Redesigning a Minibinder Against a Serine Hydrolase Domain

The target is a serine hydrolase domain-containing protein from leotiomyceta, and the binder is an 80-residue minibinder.

Target sequence: MDMLNPDDVDSAEREILQIAAEEGPFDGILGYSQGATLAAQVLIRYANENPFAAVDEMPFRFAVFINGATPGGLFALPDSEKPPQRVPLENIPEAALLFSVMKTTAGTTRLWPGRLSDGRGILTDGEVGMKLWNVDLDGIQIHVPTLHVRCLDDKSDYGEGLEKLCEPTLMSNYYHNNGHDFPRGNNELSTIAQLIRTTAERAL

Starting binder, the first template: MKEYESISISIDKEKEELNIKFKDKKTKKTEKETVKYSDLSKELKDDKEGGVTKFLVEKIFEAIEKGNRGVYFIPNRYIK

Folding the sequences together gives this model.
């Protein structure tokens, strides 16, 4: 899946929700790296499409994010934002995670950097926007219990933005020292397993 | 390397089994693996609920090590 391709992102999110409906019920969703970010995006998408769903009506009642990043969100540009202001990439540092991949892939996406009238940086093709969810602009977006497994010393750790979008009274954290990798120690695995059980128990 | 769209894990407490389903990204076909509690280590058997959760984490991390970057679905009923 290309996280900078809106069609890939939309398709992946819909397919996960379809699997949950067909193979479920499942109570939890877990992802690693890109999979963690995708899991967060699925939760936010469902909540936005179902604004009156209670926590126990969510497709997943808890989530585990291992080295996750700030989730992005697809949206149709409102007519009042068309055409969005085109800006140089260096002028929207708040989307640096999304835009760093553009430079690496040599412009393989049809999206370009723009800015909405409220100042938010986006990627867009003029009809569809891709934003990063931001707690200061959007508030808490994930209201189920969550476990965040992260390496704080990892230079590619973008998990702070994801944590801030999650309900803090329902959150557990495990901070490891394995870089942009996952923990493998027997004691680390036992601790993570216990934290998953604690997180799931909060969803009861 | 095989890519999975998702990995679904369920626990049958009556049969004392883990059921792992892998949905192939390209073919959309489901592959299945069943793991009996009797195949778990002694440590895992002595704390069945905790041991099953740790075994689940180990299997997820093995799949991640093999390059699976998809999502994993966790049934709550094995955690009780």
């Amino acid at each position: 899946m290309d996280m900078l391709n809106p069609d890939d992102v939309d398709s992946a999110e819909r397919e996960i929700l379809q699997i949950a409906a067909e193979e479920g019920p499942f109570d939890g969703i877990l992802g690693y790296s890109q999979g963690a970010t995708l899991a967060a995006q699925v939760l936010i998408r469902y909540a936005n499409e179902n604004p009156f769903a209670a926590v126990d009506e969510m497709p997943f009642r808890f989530a585990v994010f291992i080295n996750g990043a700030t989730p992005g969100g697809l949206f149709a540009l409102p007519d009042s934002e068309k055409p969005p202001q085109r800006v140089p990439l260096e002028n929207i540092p708040e989307a640096a995670l999304l835009f760093s991949v553009m430079k690496t892939t040599a412009g393989t996406t049809r999206l370009w950097p723009g800015r909405l009238s409220d100042g938010r940086g986006i990627l867009t093709d003029g009809e569809v926007g891709m934003k990063l969810w931001n707690v200061d602009l959007d508030g808490i977006q994930i209201h189920v219990p969550t476990l965040h497994v992260r390496c704080l010393d990892d230079k590619s750790d973008y998990g702070e933005g994801l944590e801030k979008l999650c309900e803090p009274t329902l959150m557990s954290n495990y901070y490891h020292n394995n870089g942009h990798d996952f923990p493998r120690g027997n004691n680390e695995l036992s601790t993570i397993a216990q934290l998953i059980r604690t997180t799931a128990e909060r969803a009861l | 390397m095989k890519e999975y769209e998702s990995i679904s894990i369920s626990i049958d407490k009556e049969k004392e089994e883990l059921n792992i389903k892998f949905k192939d990204k390209k073919t959309k076909k489901t592959e299945k693996e069943t793991v009996k509690y009797s195949d778990l280590s002694k440590e895992l058997k002595d704390d069945k609920e905790g041991g099953v959760t740790k075994f689940l984490v180990e299997k997820i991390f093995e799949a991640i090590e093999k390059g699976n970057r998809g999502v994993y679905f966790i049934p709550n009923r094995y955690i009780k």

Every structure here is a computed model, and every binding effect described is a computational prediction, not a measurement.

The first round makes four mutations in the binder, D47E/F61R/I74V/N76Q. Computed binding goes down, and the template stays as it was. In the template, F61 on helix 1 lies against the target's I66, F182, P183, L189 and I192, while I74 on strand 4 touches G28, L30 and F62. N76 hydrogen-bonds to the target's D27, and D47 has no steady partner. The variant's modelled placement is too uncertain to show new contacts. One likely problem is F61R, which puts a positive charge where the template has an aromatic ring among mostly nonpolar residues, but the four changes are not separated.

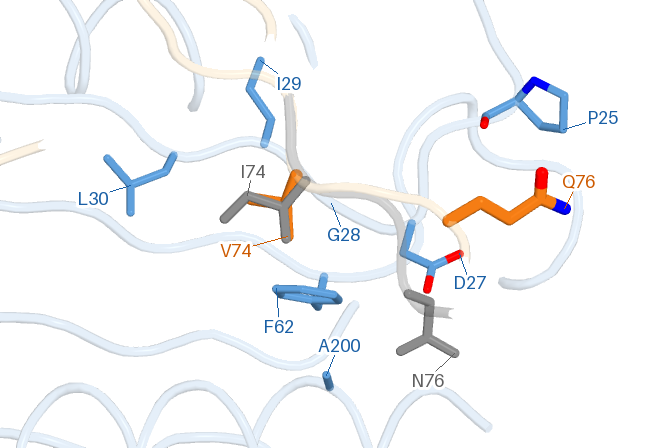
Close-up of I74V and N76Q, with the old side chains gray, the new ones orange, and the target's P25, D27, G28, I29, L30, F62 and A200 blue. Throughout, dashed lines are the polar contacts of just the one model drawn; only those that persist from model to model count as bonds in the text.

The second round tests V57Y/E58Q/I64S/K80H on the same template. By the score the variant is far inferior, so it is set aside. Three of these residues are on helix 1: V57 rests on the target's A193, E58 lies near N186 and L189, and I64 covers Y32 and F182. K80, at the chain's end, touches L204. No reliable pose shows what replaces these contacts. I64S may contribute to the loss, since serine is smaller and more polar than isoleucine and offers less to F182.

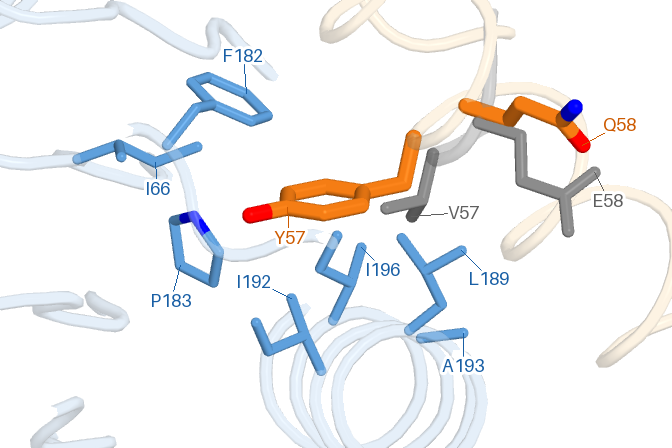
Close-up of V57Y and E58Q, with the target's I66, F182, P183, L189, I192, A193 and I196.

The third round combines S6N/I60V/F61L/I74T. Computed binding falls, and the template is kept. S6 on strand 1 is only near the target's I19. I60 meets L30, F61 fills the nonpolar area around F182, and I74 touches G28, L30 and F62 while its backbone pairs with D27 and G28. The new contacts cannot be read with confidence. Three of the four mutations shrink a nonpolar side chain or make it more polar, which probably weakens nonpolar packing, though no single one can be blamed.

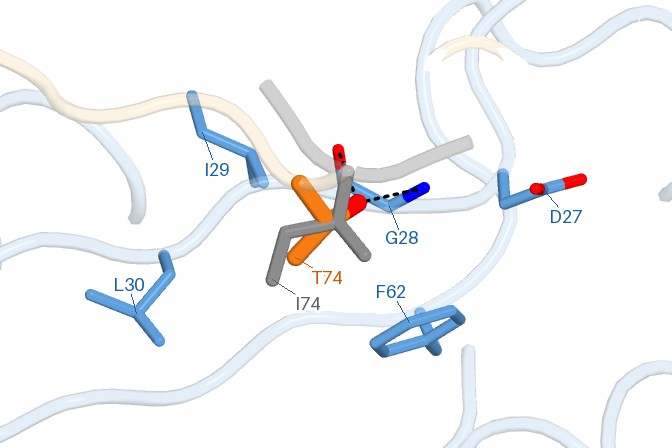
Close-up of I74T, with the target's D27, G28, I29, L30 and F62.

The fourth round is a single mutation, G70N. It is far inferior by the score, and the template does not change. G70 sits in the loop before strand 4, close to the target's L30, G31, Y32 and G35 but without a firm contact. Glycine has no side chain, so asparagine adds both bulk and polarity at a close approach. Crowding is a reasonable inference, although the variant has no dependable pose to confirm it. Because the mutation is alone, the predicted loss belongs to it.

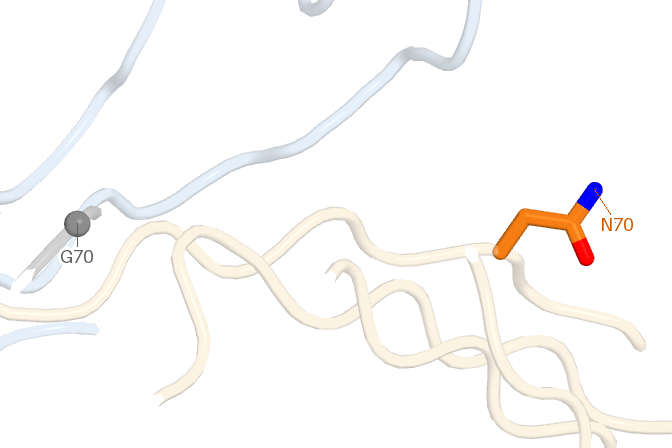
Close-up of G70N, with the variant laid onto the earlier design's pose and no target residue near enough to be drawn.

The fifth round makes K25L/V52L/I74F/I79L. Computed binding goes up, and this variant becomes the template. F74 keeps the backbone pairing with the target's D27 and G28 and the contacts with G28, L30 and F62, and it adds I196. L79 exchanges F62 and R197 for E201 and L204, while holding A200. L25 and L52 make no steady contact. Elsewhere, D47 gains a salt bridge to R197. The larger nonpolar surface of phenylalanine may help at position 74, but the gain belongs to the group.

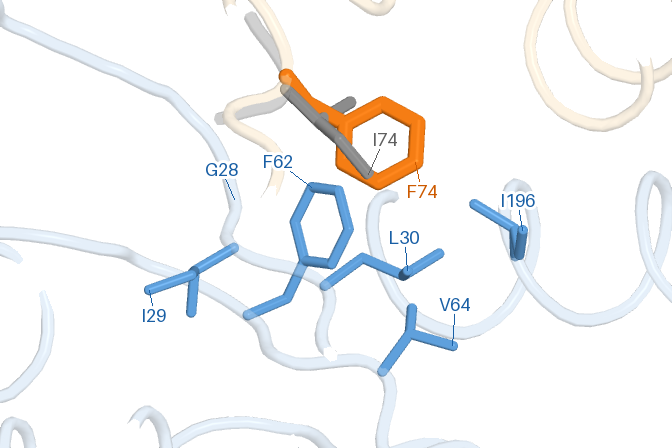
Close-up of I74F, with the target's G28, I29, L30, F62, V64 and I196.

The sixth round applies F61V/E65I/R69D/R77E to the new template. The score is about the same, so the template is retained. V61 keeps F182 but loses the target's I66, P183 and L189. I65 still touches R184 but cannot form the salt bridge that E65 made, and D69 no longer rests firmly on Y32. E77 loses a backbone hydrogen bond to D27. V57 gains F182, and F74 gains I29. These gains may offset some of the losses, but the contacts do not fully explain so even a result.

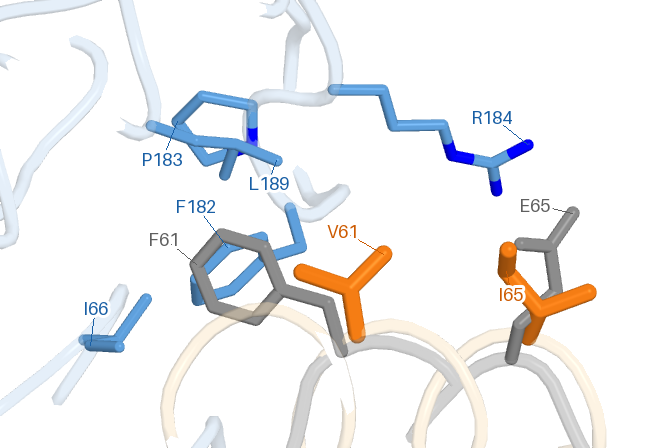
Close-up of F61V and E65I, with the target's I66, F182, P183, R184 and L189.

The seventh round is D47K/E65G/F73Y/F74I. It is inferior by the score, and the template stands. K47 loses the salt bridge to the target's R197, as expected when two positive charges face each other. G65 gives up the one to R184. Y73 keeps I19, F26 and F60 but drops I16 and I29, and I74 no longer reaches I196. The loss of two charge pairs is a plausible contributor, with the aromatic changes not separable from it.

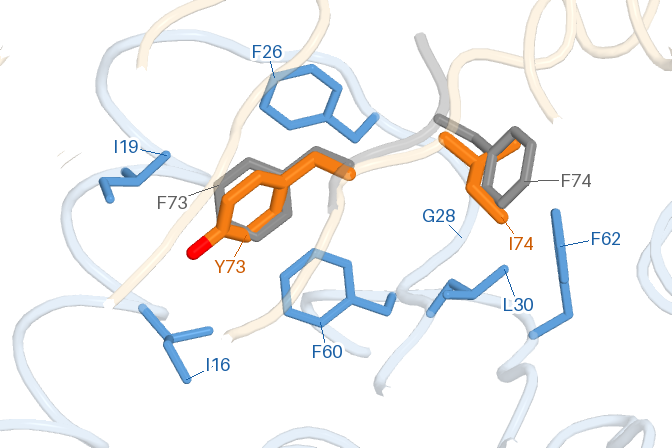
Close-up of F74I and F73Y, with the target's I16, I19, F26, G28, L30, F60 and F62.

The eighth round tries I64L/Y72F/F74D. Computed binding drops sharply, and the template remains in place. I64 covers the target's Y32 and F182, Y72 pairs with and touches L30, and F74 lies on G28, L30, F62 and I196. No trustworthy pose shows their replacements. F74D is the most drastic change in chemistry: it puts a negative charge where an aromatic ring meets nonpolar residues, and D27 nearby is negative too. That probably matters, but the round does not isolate it.

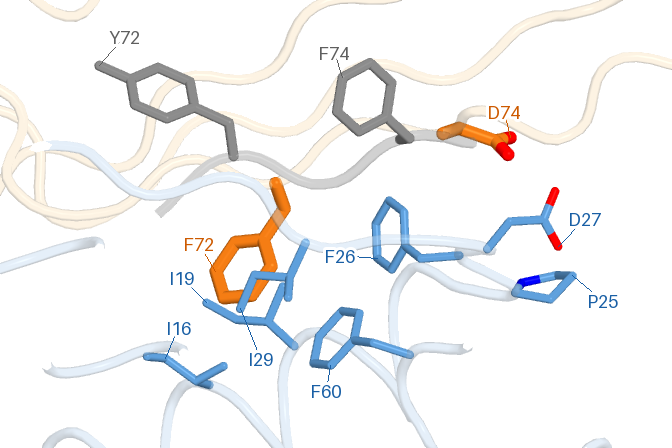
Close-up of F74D and Y72F, with the target's I16, I19, P25, F26, D27, I29 and F60.

The ninth round makes K48A/K54M/I64R/R77K. The result is inferior by the score, so the template is unchanged. M54 exchanges the lysine's hydrogen bonds to the target's N186 and S190 for nonpolar contact with L189 and I192. R64 loses both Y32 and F182, A48 is no longer near R197, and K77 keeps its backbone hydrogen bond to D27. The charge introduced by I64R suits a nonpolar contact poorly, which may account for part of the drop.

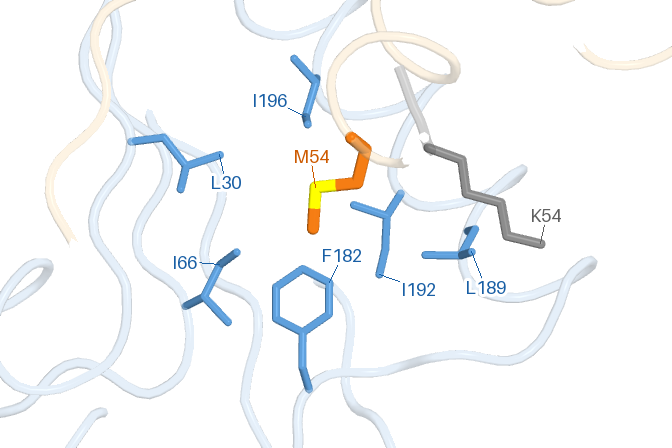
Close-up of K54M, with the old binder laid onto the new pose and the target's L30, I66, F182, L189, I192 and I196.

The tenth round tests F61V alone. Computed binding is essentially level, and the template is kept. V61 holds the target's F182 and L189 but loses I66 and P183. Meanwhile Y4 gains contact with M1 and a hydrogen bond to Q34, and V57 reaches F182. Those gains may compensate for the smaller side chain. On this evidence, position 61 tolerates a smaller nonpolar residue.

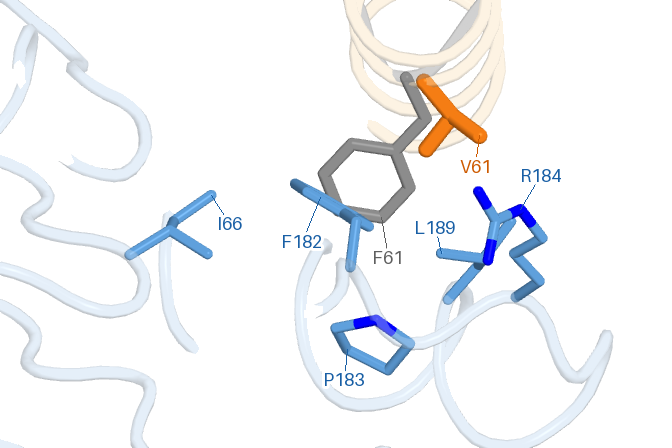
Close-up of F61V, with the target's I66, F182, P183, R184 and L189.

The eleventh round combines I60V/F74Y/Y78P/L79I. Computed binding goes down, and the template is not replaced. V60 only grazes the target's L30. Y74 keeps G28, F62 and I196 but loses L30 and the backbone pairing with D27. P78 loses everything Y78 had: a backbone hydrogen bond to D27 and contacts with D27, F62 and A200. I79 loses A200, E201 and L204. Proline has less backbone hydrogen-bonding capacity than other residues, so Y78P may be costly, but it is not tested alone.

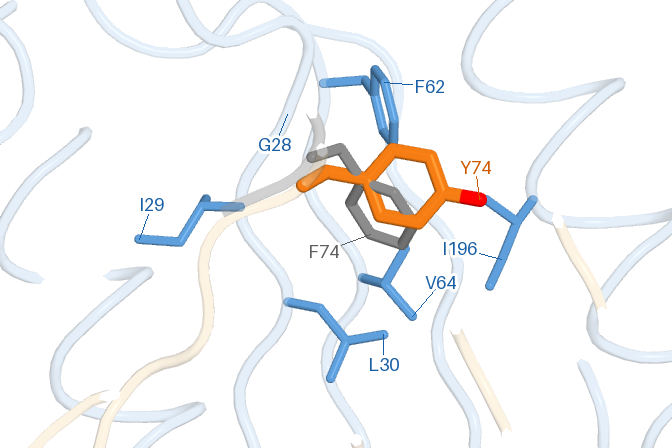
Close-up of F74Y, with the target's G28, I29, L30, F62, V64 and I196.

The twelfth round makes I64V/E65L/N76D. By the score it is inferior, and the template carries on. V64 keeps both the target's Y32 and F182, so the visible losses lie elsewhere. L65 cannot make the salt bridge to R184 and also leaves F182. D76 gives up P25 and ends near D27. Losing one charge attraction while bringing two negative charges closer together is a plausible reason for the drop.

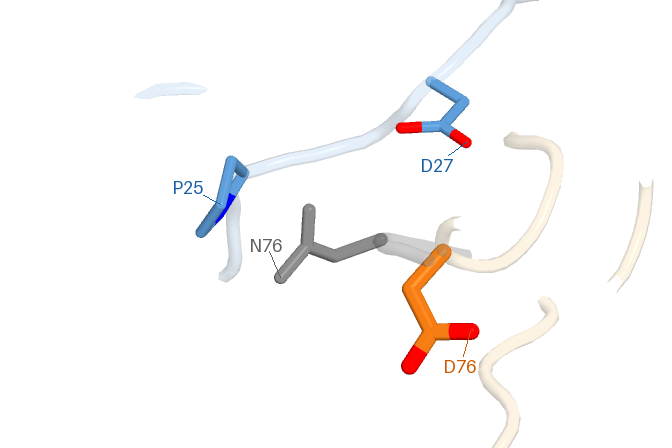
Close-up of N76D, with the target's P25 and D27.

The thirteenth round introduces V71Q/P75L/R77G. Computed binding goes up, and the variant becomes the template. Q71 gives up nonpolar contacts with the target's I16, I29 and G35 but pairs through its backbone with Y32. L75, where proline had little contact, now pairs with D27 and G28 and covers G28, L30 and F62. G77 keeps the backbone hydrogen bond to D27. Pairing with L30 passes from Y72 to F73. The nonpolar side chain of L75 probably helps, though the three mutations share the credit.

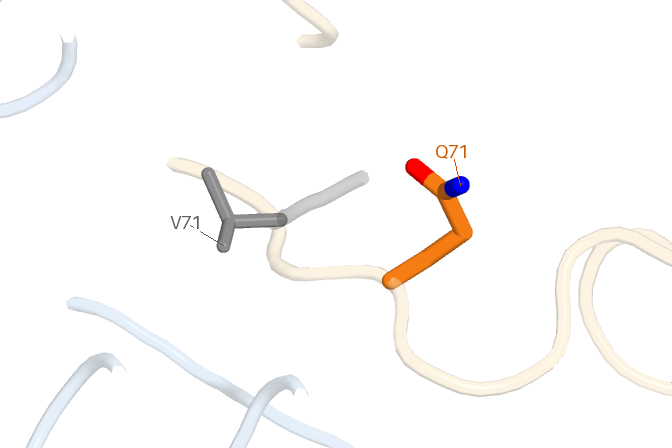
Close-up of V71Q, with the old binder laid onto the new pose and no target residue near enough to be drawn.

The fourteenth round is Y78F alone. The score barely moves, and the template is retained. F78 keeps the backbone hydrogen bond to the target's D27 and the contacts with F62, I196 and A200. The two side chains differ only by a hydroxyl group, which makes no recorded contact here, so the level result fits.

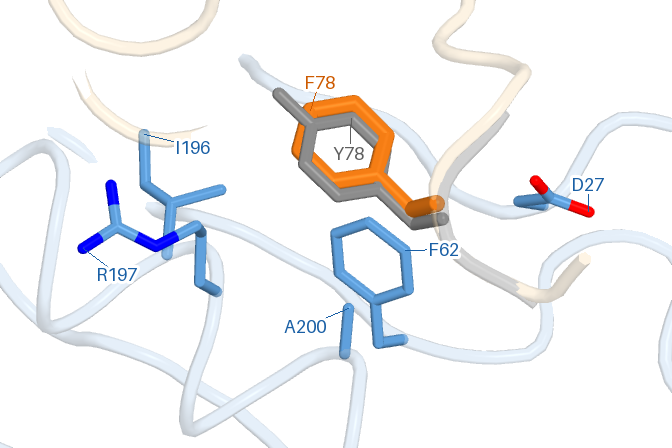
Close-up of Y78F, with the target's D27, F62, I196, R197 and A200.

The fifteenth round is G50L alone. It is superior by the score and becomes the template. G50, near the start of helix 1, only comes close to the target's A193 and R197, whereas L50 rests on A193 and Q194. E49 gains R197, S6 gains a hydrogen bond to E23, and N76 gains one to the backbone of P25. T53 loses R197 and V57 loses A193. Leucine's added nonpolar surface is the likely source of the gain.

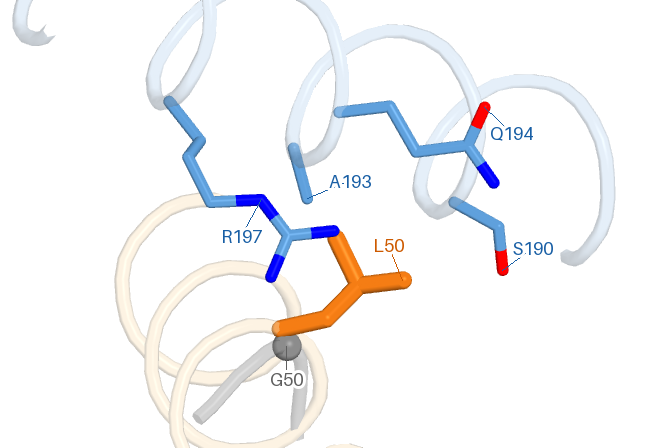
Close-up of G50L, with the target's S190, A193, Q194 and R197.

This G50L variant is the best design overall, and its computed binding is far superior to that of the starting binder.

Final binder sequence: MKEYESISISIDKEKEELNIKFKDLKTKKTEKETVKYSDLSKELKDDKELGLTKFLVEKIFEAIEKGNRGQYFFLNGYLK

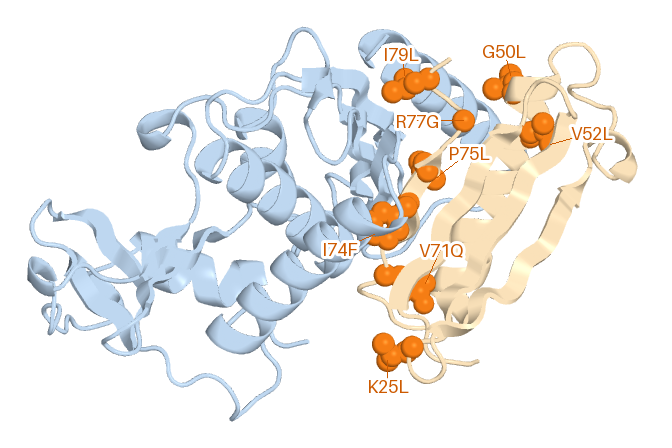
The whole final complex, with the target pale blue, the binder pale orange, and the side chains that differ from the start shown as orange spheres.

The predictions favor a binder that meets this target with one face of helix 1 and with strand 4 and its flanking loops. On the helix, positions 50, 60, 61 and 64 call for nonpolar side chains. L50 has the clearest support, since it was tested alone. Position 61 accepts valine as well as phenylalanine, while the need for isoleucine at 64 is less certain because every change there came with others. Around this nonpolar strip, K54 bonds to the target's N186, D47 pairs with R197 and E65 with R184. These polar contacts look useful, but a group of mutations that removed both salt bridges scored about the same.

On strand 4, F74 and L75 present nonpolar surface to a target region that includes F26, F60 and F62, while backbone pairing with D27, G28 and L30 holds the edge. Position 78 works equally well with tyrosine or phenylalanine. N76 suits its place beside P25 and D27, though its replacements were tested only in groups. The firmest warning is to keep G70 as glycine. It also seems wise, with less certainty, to avoid charged side chains at 61, 64 and 74, and proline at 78.